User: The target is an inositol-phosphate phosphatase from a Berkelbacteria bacterium, possibly just one domain of it. The site is a helical surface mixing hydrophobic and polar side chains, and the binder is a 121-residue nanobody.

Target: MAVDLQTRLQVAKQASFISGDELRRQFEGEWHKGDRDKGVLEADRVSREAIRIFLSQVYPREVIWGKQMGEAPASPSFWVVDSLNGAENFATGDEHFATTVAWVENGEPLVGVVSVPSKRCLYTAIKGGGAFFQDTRLTARTTSRLEDSYVLTGFGHGAGRDRGFEAAMLIKDKVRQLKTREAPALEICSVAAGIHDAFLHFDLQPWEWVAARLILEEAGGKLTDINNQPMKLKSRAALASNGKLHAELTQLLGGHA

Starting nanobody: QVQLQESGGGLVQAGGSLRLSCAASRSISSFYMMNWYRQPPGMQRELVATIFGSGGAIYADSVKGRFTISRDRARNTVYLQMNSLKPEDTGVYYCNAAKINLARPDVDHYWGQGTQVTVSS

Predicted complex (target, then binder):
């Protein structure tokens, strides 16, 4: 019989708690106090292994995919994991980092968890069930004028980095504030929570947006590629917004992809 | 190392209820997962219910709606409330605790001795 989505949510939450315990220990403890670069790699590895072991015990035949877990699976159903989102923040002692866990069927996330280990808090969603931060239902802001908007961007380290700076230059005088926090999963969730109005990035991996996309969509927001087309696993550029700003932003940013 | 001791089993008529207890010798907060398994006569041991460290619970399909797993952190005890019991619920019920061992990437399991549940028709 098919596993219901509430059961999958409980499993995803537990996976994120196991990872969070490891990440907090590594972040505050002796594991990375020497060489921070080696420390962040070790923290990511132990988080990833703990999640993999746990999910494999509960669902021994299900596919698990994510950062440093090889190529995207051929299976129509699988778990997508980001064991440490915001790794550069972690490495420098910035508490703005996350773990993400999503269950995907036929290209669609049906369960999503974005965990904030430093605060022991969760963003959660089930498709059709709304989005939550802890027990509080989330709703994106209704900002409809770009000049009133709080917008996040990020740059990454890969091929999309230059495009990110170009996009920032295009919009810097059109928005109320432009910020960068360099933890994409949390930045998308902040749009879902009505803290910010949009987020754009040109160098994302699927495990950075899959869980957060569901959370944003269940809060009334929208996540697409920069040309307002559906995201695919191979997509690297994304626009997340409160929905009201989406068309204007894609028009301004179109052709940068 | 933790020691687990089950209690609360016995003989009950179909339709009746039992509450099983699993007392742990030390804090259950260090285990990400506590389980109840059962072994029906002549059959393999099967999972019945799980409670996670987060407080979430999952159940085998055969017991959903009839059984409830819960815990009391202060007493280091996990419970299985079994309602609307059926003869096929007969078996030895085992408590299990699970801990991830990152040094040998594996799961360490700790088992109780079991308690007999017999449901008469």
């Amino acid at each position: 019989m098919a596993v219901d989505l509430q059961t999958r949510l409980q499993v995803a939450k537990q996976a994120s708690f196991i990872s969070g315990d490891e990440l907090r220990r590594q972040f505050e403890g002796e594991w990375h106090k020497g060489d921070r670069d080696k420390g962040v790699l070790e923290a990511d590895r132990v988080s990833r292994e703990a999640i993999r072991i746990f999910l494999s015990q509960v669902y021994p035949r299900e596919v698990i995919w994510g950062k440093q877990m090889g190529e995207a699976p051929a299976s129509p159903s699988f778990w997508v994991v980001d064991s440490l989102n915001g790794a550069e923040n972690f490495a420098t002692g910035d508490e703005h980092f996350a773990t993400t866990v999503a269950w995907v069927e036929n290209g669609e996330p049906l369960v999503g968890v974005v965990s904030v280990p430093s605060k022991r808090c969760l963003y959660t969603a089930i498709k059709g069930g709304g989005a939550f931060f802890q027990d509080t239902r989330l709703t994106a802001r209704t900002t409809s004028r770009l000049e009133d908007s709080y917008v996040l961007t990020g740059f990454g380290h890969g091929a999309g980095r230059d495009r990110g700076f170009e996009a920032a230059m295009l919009i810097k005088d059109k928005v109320r504030q432009l910020k960068t926090r360099e933890a994409p999963a949390l930045e998308i969730c902040s749009v879902a929570a009505g803290i910010h109005d949009a987020f754009l990035h040109f160098d994302l991996q699927p495990w950075e947006w899959v869980a957060a996309r569901l959370i944003l969509e269940e809060a009334g927001g929208k996540l697409t590629d920069i040309n307002n087309q559906p995201m695919k696993l191979k997509s690297r550029a994304a626009l997340a917004s409160n929905g009201k700003l989406h068309a204007e932003l894609t028009q301004l940013l179109g052709g940068h992809a | 190392q933790v020691q687990l001791q089950e209690s609360g089993g016995g003989l009950v008529q179909a339709g009746g209820s039992l509450r099983l207890s699993c007392a742990a010798s030390r804090s259950i907060s260090s285990f990400y997962m506590m389980n109840w398994y059962r072994q029906p006569p002549g059959m393999q041991r099967e999972l019945v219910a799980t409670i996670f460290g987060s407080g979430g619970a999952i159940y085998a399909d055969s017991v959903k709606g009839r059984f409830t797993i819960s815990r009391d952190r202060a007493r280091n005890t996990v419970y299985l409330q079994m309602n609307s019991l059926k003869p096929e619920d007969t078996g030895v019920y085992y408590c299990n605790a699970a801990k991830i061992n990152l040094a040998r990437p594996d799961v360490d399991h700790y088992w109780g001795q079991g308690t007999q549940v017999t449901v008469s028709s």

How should I read the results?

Reply: All structures and binding effects here are computed, and none is measured. Each candidate is compared with the working design, the best so far, from which it is made. Numbering runs sequentially along each chain, without an antibody scheme.

User: What does F to L at position 52, in CDR2, do?

Reply: It is predicted to weaken binding severely. The binder's F52 lies against the target's Q10, V11, Q14 and F54, and with leucine the complex has no reliable placement. Leucine is also hydrophobic, so the patch probably needs the ring's broad, flat surface. F52 stays.

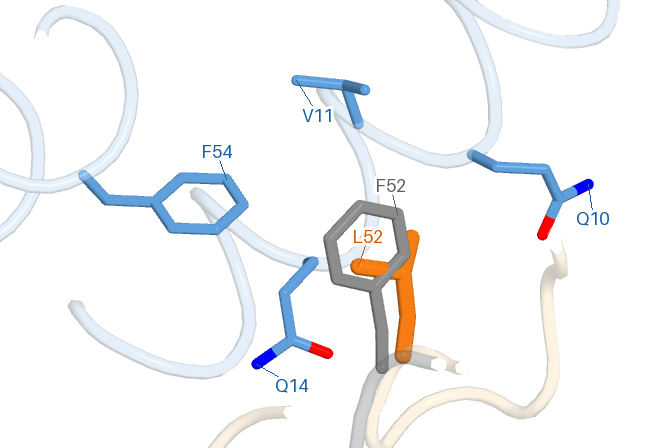
F to L at position 52, overlaid on the earlier pose near target Q10, V11, Q14 and F54, with the old side chain gray, the new one orange and target residues blue. Dashes in these pictures mark polar contacts in a single prediction; the discussion ignores those that don't recur across predictions.

User: What about I to Y at position 58, in CDR2, with L to Q at position 102, in CDR3?

Reply: Computed binding drops steeply, and the pair is rejected. The binder's I58 rests on target T7, and its L102 on target E22 and A50. The candidate's pose is too uncertain to give new contacts. Added bulk at 58 or added polarity at 102 could be responsible.

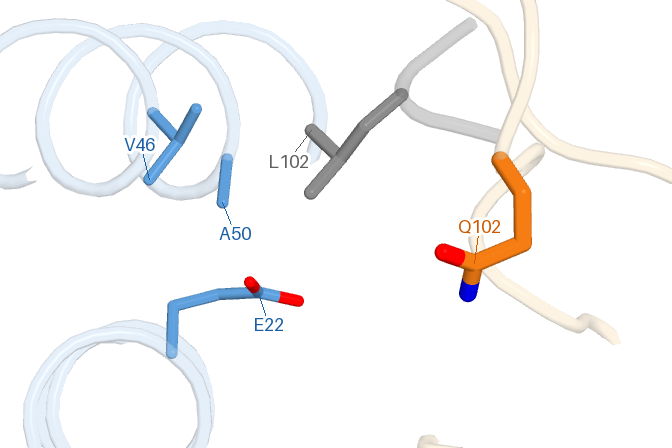
L to Q at position 102, overlaid on the earlier pose near target E22, V46 and A50.

User: And L to A at position 102 alone?

Reply: This is predicted to be very damaging, so leucine stays. No dependable pose emerges, but alanine is presumably too short to cover target E22 and A50 as leucine does.

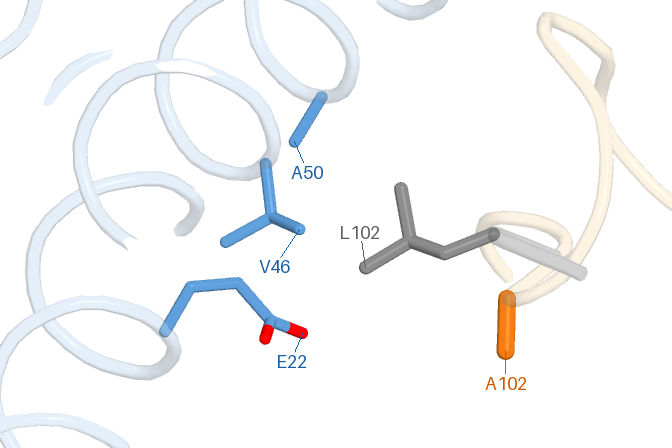
L to A at position 102, overlaid on the earlier pose near target E22, V46 and A50.

User: How does F to N at position 52 fare with G to T at position 53?

Reply: The pair is predicted to destabilize the complex greatly and is dropped. It removes the binder's ring from the patch around target V11 and F54, and adds a branched side chain where G53's backbone hydrogen-bonds to target Q14. With no trustworthy pose and both changed at once, their effects cannot be separated.

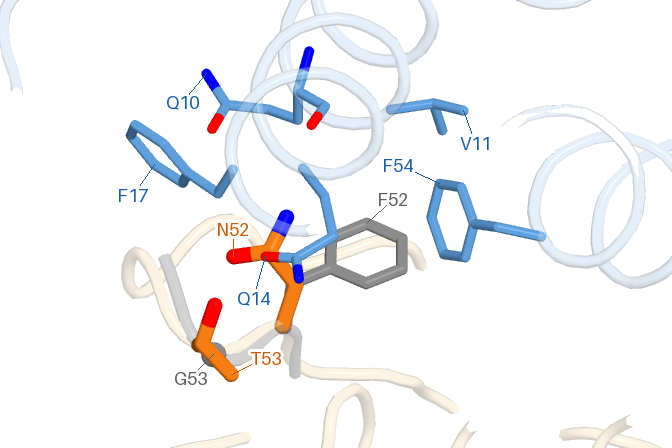
F to N at position 52 and G to T at position 53, overlaid on the earlier pose near target Q10, V11, Q14, F17 and F54.

User: What happens with V to K at position 107, in CDR3?

Reply: Computed binding goes down, and valine is retained. The binder's V107 sits against target Q57, while the lysine candidate cannot be placed with confidence. A long, charged chain may be a poor substitute for that compact nonpolar contact.

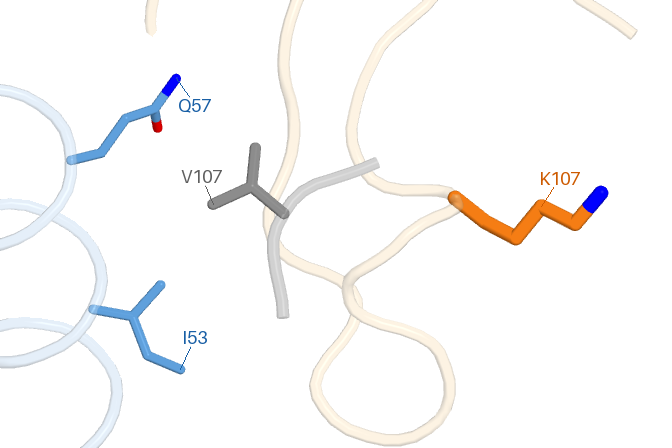
V to K at position 107, overlaid on the earlier pose near target I53 and Q57.

User: And G to S at position 53?

Reply: That mutation is predicted to strengthen binding. The binder's serine keeps glycine's backbone hydrogen bond to target Q14, adds another hydrogen bond to it, and touches target F17. A small hydroxyl side chain seems well suited to the glutamine's amide. S53 joins the working design.

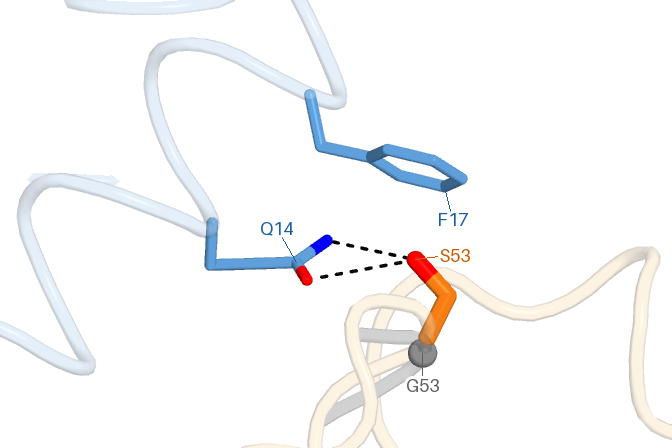
G to S at position 53, with target Q14 and F17.

User: What does I to F at position 100, in CDR3, do?

Reply: A large loss of binding is predicted, so isoleucine remains. The binder's I100 nestles against target I18 and I53. Phenylalanine yields no credible pose, perhaps because its rigid ring is too large for the space between them.

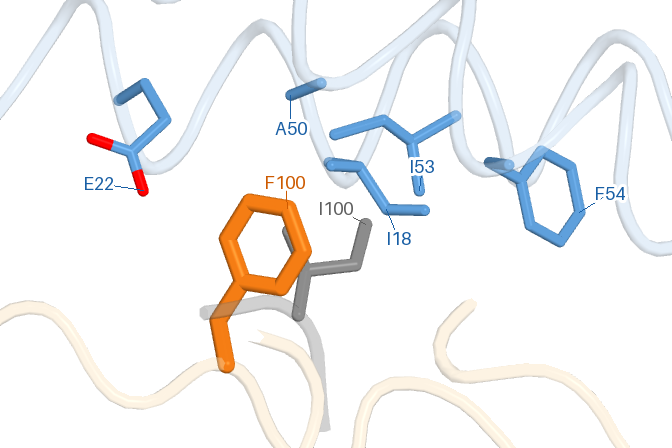
I to F at position 100, overlaid on the earlier pose near target I18, E22, A50, I53 and F54.

User: How about Y to L at position 32, in CDR1?

Reply: It is predicted to weaken binding and is not kept. The binder's Y32 contacts target I18 and F54 and hydrogen-bonds to target Q57 and, through the backbone, Q14. Leucine keeps the hydrophobic contacts but loses the hydrogen bonds. The nanobody also sits differently, so the cause may extend beyond this side chain.

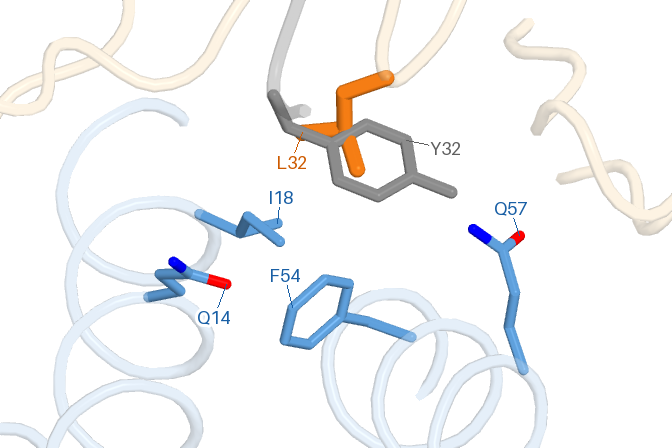
Y to L at position 32, with target Q14, I18, F54 and Q57.

User: And I to V at position 100?

Reply: Computed binding falls, and I100 stays. Valine, a carbon shorter, still reaches target I53 but no longer I18, and the binder's S54 loses its packing against target Q14. Taken with the phenylalanine result, this suggests a space closely matched to isoleucine.

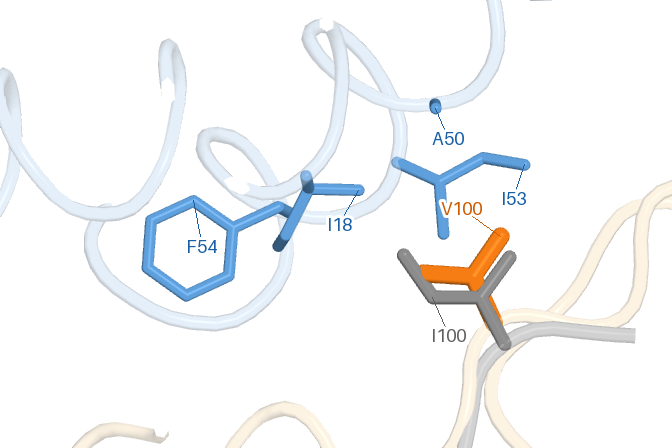
I to V at position 100, with target I18, A50, I53 and F54.

User: What comes of M to K at position 33, in CDR1?

Reply: The prediction is a strongly destabilized complex. The binder's methionine lies against target Q57, which lysine only grazes. A new contact between binder I58 and target Q10 does not compensate. Placing a charge where a nonpolar chain packs is probably costly, and M33 is retained.

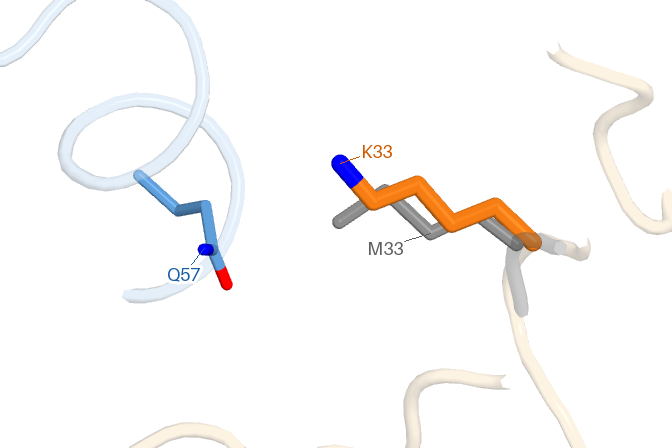
M to K at position 33, with target Q57.

User: What about P to R at position 105, in CDR3?

Reply: Computed binding goes up. The binder's proline leans on target I53, whereas arginine forms a salt bridge with target E49. Unlike the lysines tried at 33 and 107, this positive charge has an acidic partner in the model, which may explain the gain. R105 enters the working design.

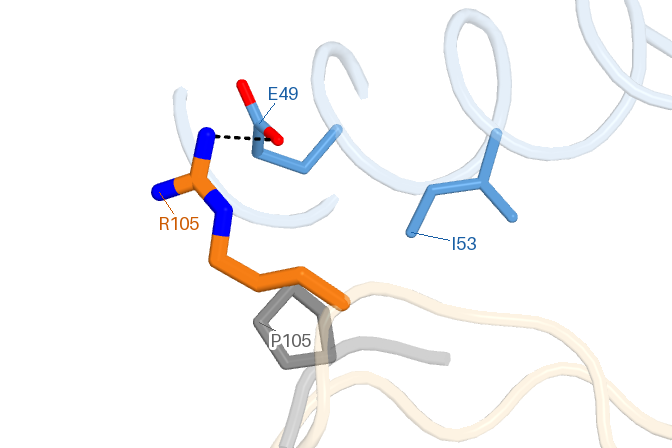
P to R at position 105, with target E49 and I53.

User: And Y to N at position 32 together with S to N at position 54, in CDR2?

Reply: The pair is predicted to be advantageous, and both are carried forward. The binder's N32 keeps the backbone hydrogen bond to target Q14, which leucine loses, and the contact with I18, but gives up target F54. The binder's N54 keeps its backbone bond to Q14 and its packing on Q14 and F17, while serine's additional hydrogen bond disappears.

Elsewhere in the binder, M33 gains contact with target F54 and I58 with target V11, while S53 loses its backbone bond to Q14. The interface may be settling into a closer fit, but neither mutation can be credited alone.

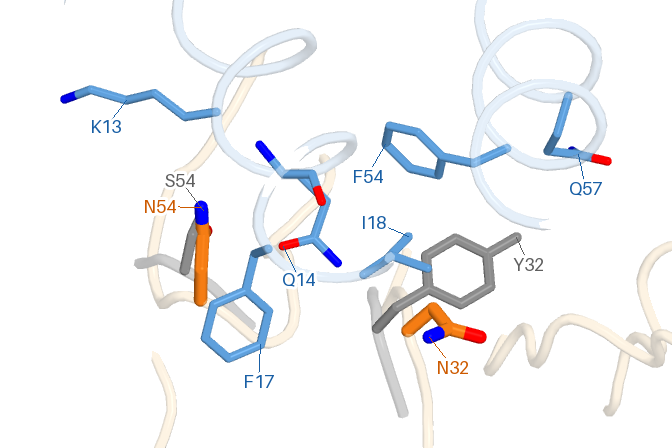
Y to N at position 32 and S to N at position 54, with target K13, Q14, F17, I18, F54 and Q57.

User: What does S to W at position 53 do?

Reply: It is predicted to weaken binding sharply. Tryptophan lies against target F17 but gives up the hydrogen bond from the binder's serine to target Q14. A small polar group appears more useful here than a bulky aromatic one, and S53 stays.

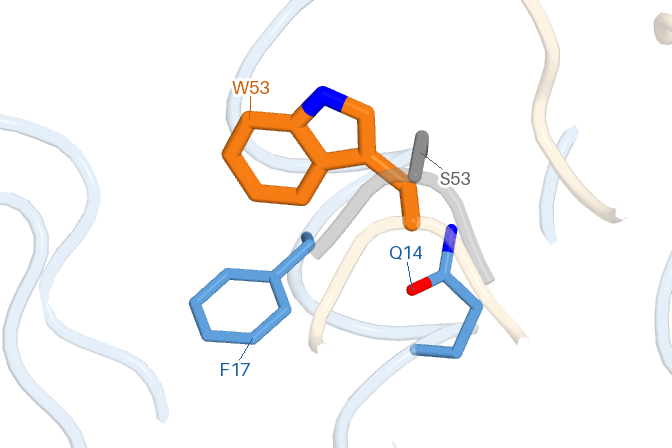
S to W at position 53, with target Q14 and F17.

User: How about A to E at position 57, in CDR2?

Reply: The mutation is predicted to be tolerated, with binding essentially unchanged. Either binder side chain only brushes target Q10, so the charge probably faces solvent. The working design keeps alanine.

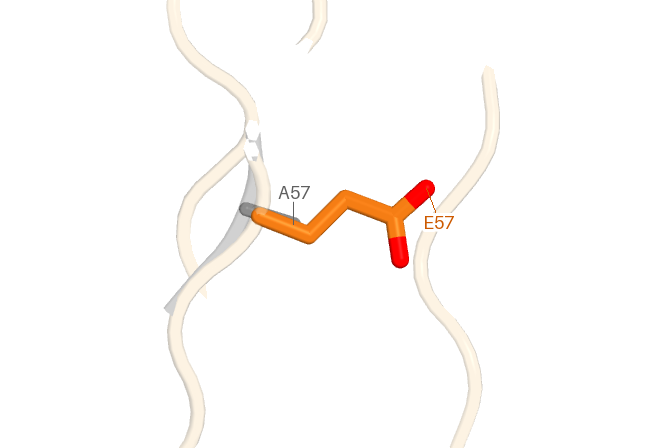
A to E at position 57, with no target residue close enough to be drawn.

User: And F to N at position 52 on its own?

Reply: Computed binding plunges, so F52 is kept. The ring's contacts with target Q10, V11, Q14 and F54 give way to an unresolved pose. Asparagine is thus damaging in the model even without threonine beside it, and, like leucine, it probably covers too little of this patch.

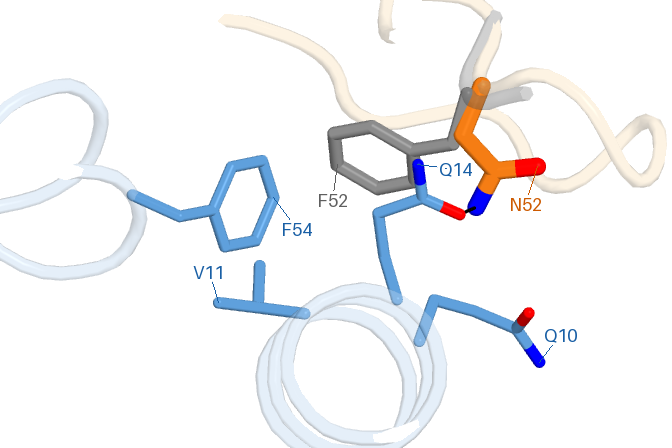
F to N at position 52, overlaid on the earlier pose near target Q10, V11, Q14 and F54.

User: What happens with L to F at position 102?

Reply: It is predicted to be highly damaging, and leucine stays. The binder's L102 now rests on target E49 and A50. Phenylalanine keeps these and also reaches target E22 and V46, but binder I100 loses target F54. The extra contacts do not explain the drop, though the ring may push CDR3 out of its fit.

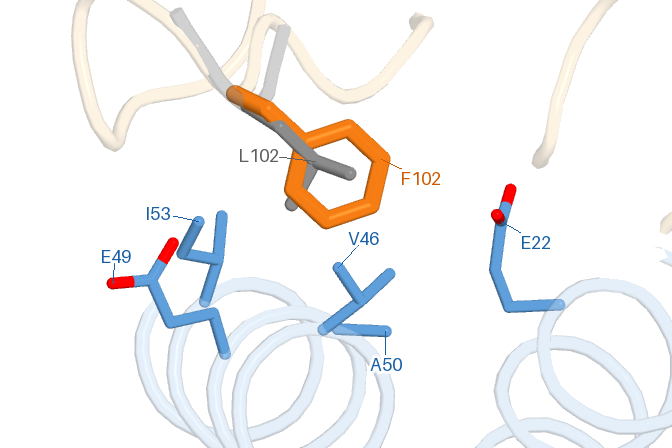
L to F at position 102, with target E22, V46, E49, A50 and I53.

User: Which design is best overall?

Reply: The working design, with Y to N at position 32, G to S at position 53, S to N at position 54 and P to R at position 105. It is predicted to bind far more strongly than the start, with a confidently modelled interface.

Final nanobody: QVQLQESGGGLVQAGGSLRLSCAASRSISSFNMMNWYRQPPGMQRELVATIFSNGGAIYADSVKGRFTISRDRARNTVYLQMNSLKPEDTGVYYCNAAKINLARRDVDHYWGQGTQVTVSS

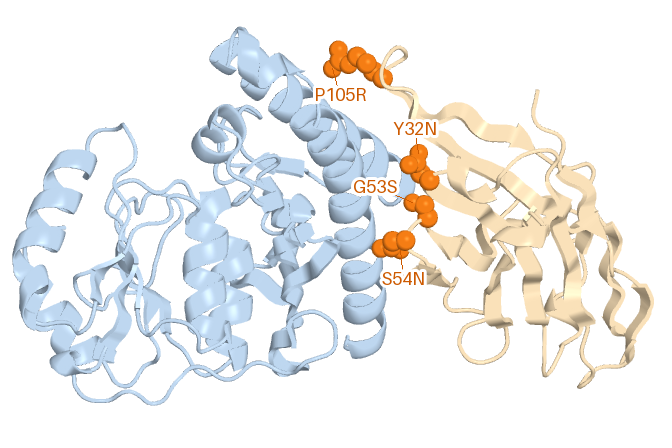
The whole final complex, with the target pale blue, the binder pale orange and side chains that differ from the start as orange spheres.

User: So what does this target want from a binder?

Reply: The predictions favor closely fitted hydrophobic side chains around a polar center. The binder needs an aromatic ring at 52 over target V11 and F54, isoleucine at 100 against target I18, I53 and F54, and leucine at 102 by target E49 and A50. Binder M33 and V107 supply nonpolar packing on target Q57, which also hydrogen-bonds to binder H109, while binder I58 covers target T7, Q10 and V11.

The polar center is target Q14, hydrogen-bonded by binder S53 and by backbone bonds at 32 and 54, where asparagines are favored as a pair. Arginine is favored at binder position 105, although its salt bridge to target E49 does not show in the final model.

The predictions argue against giving up the ring at 52, enlarging or shrinking 100 or 102, or placing tryptophan at 53, leucine at 32, or lysine at 33 or 107.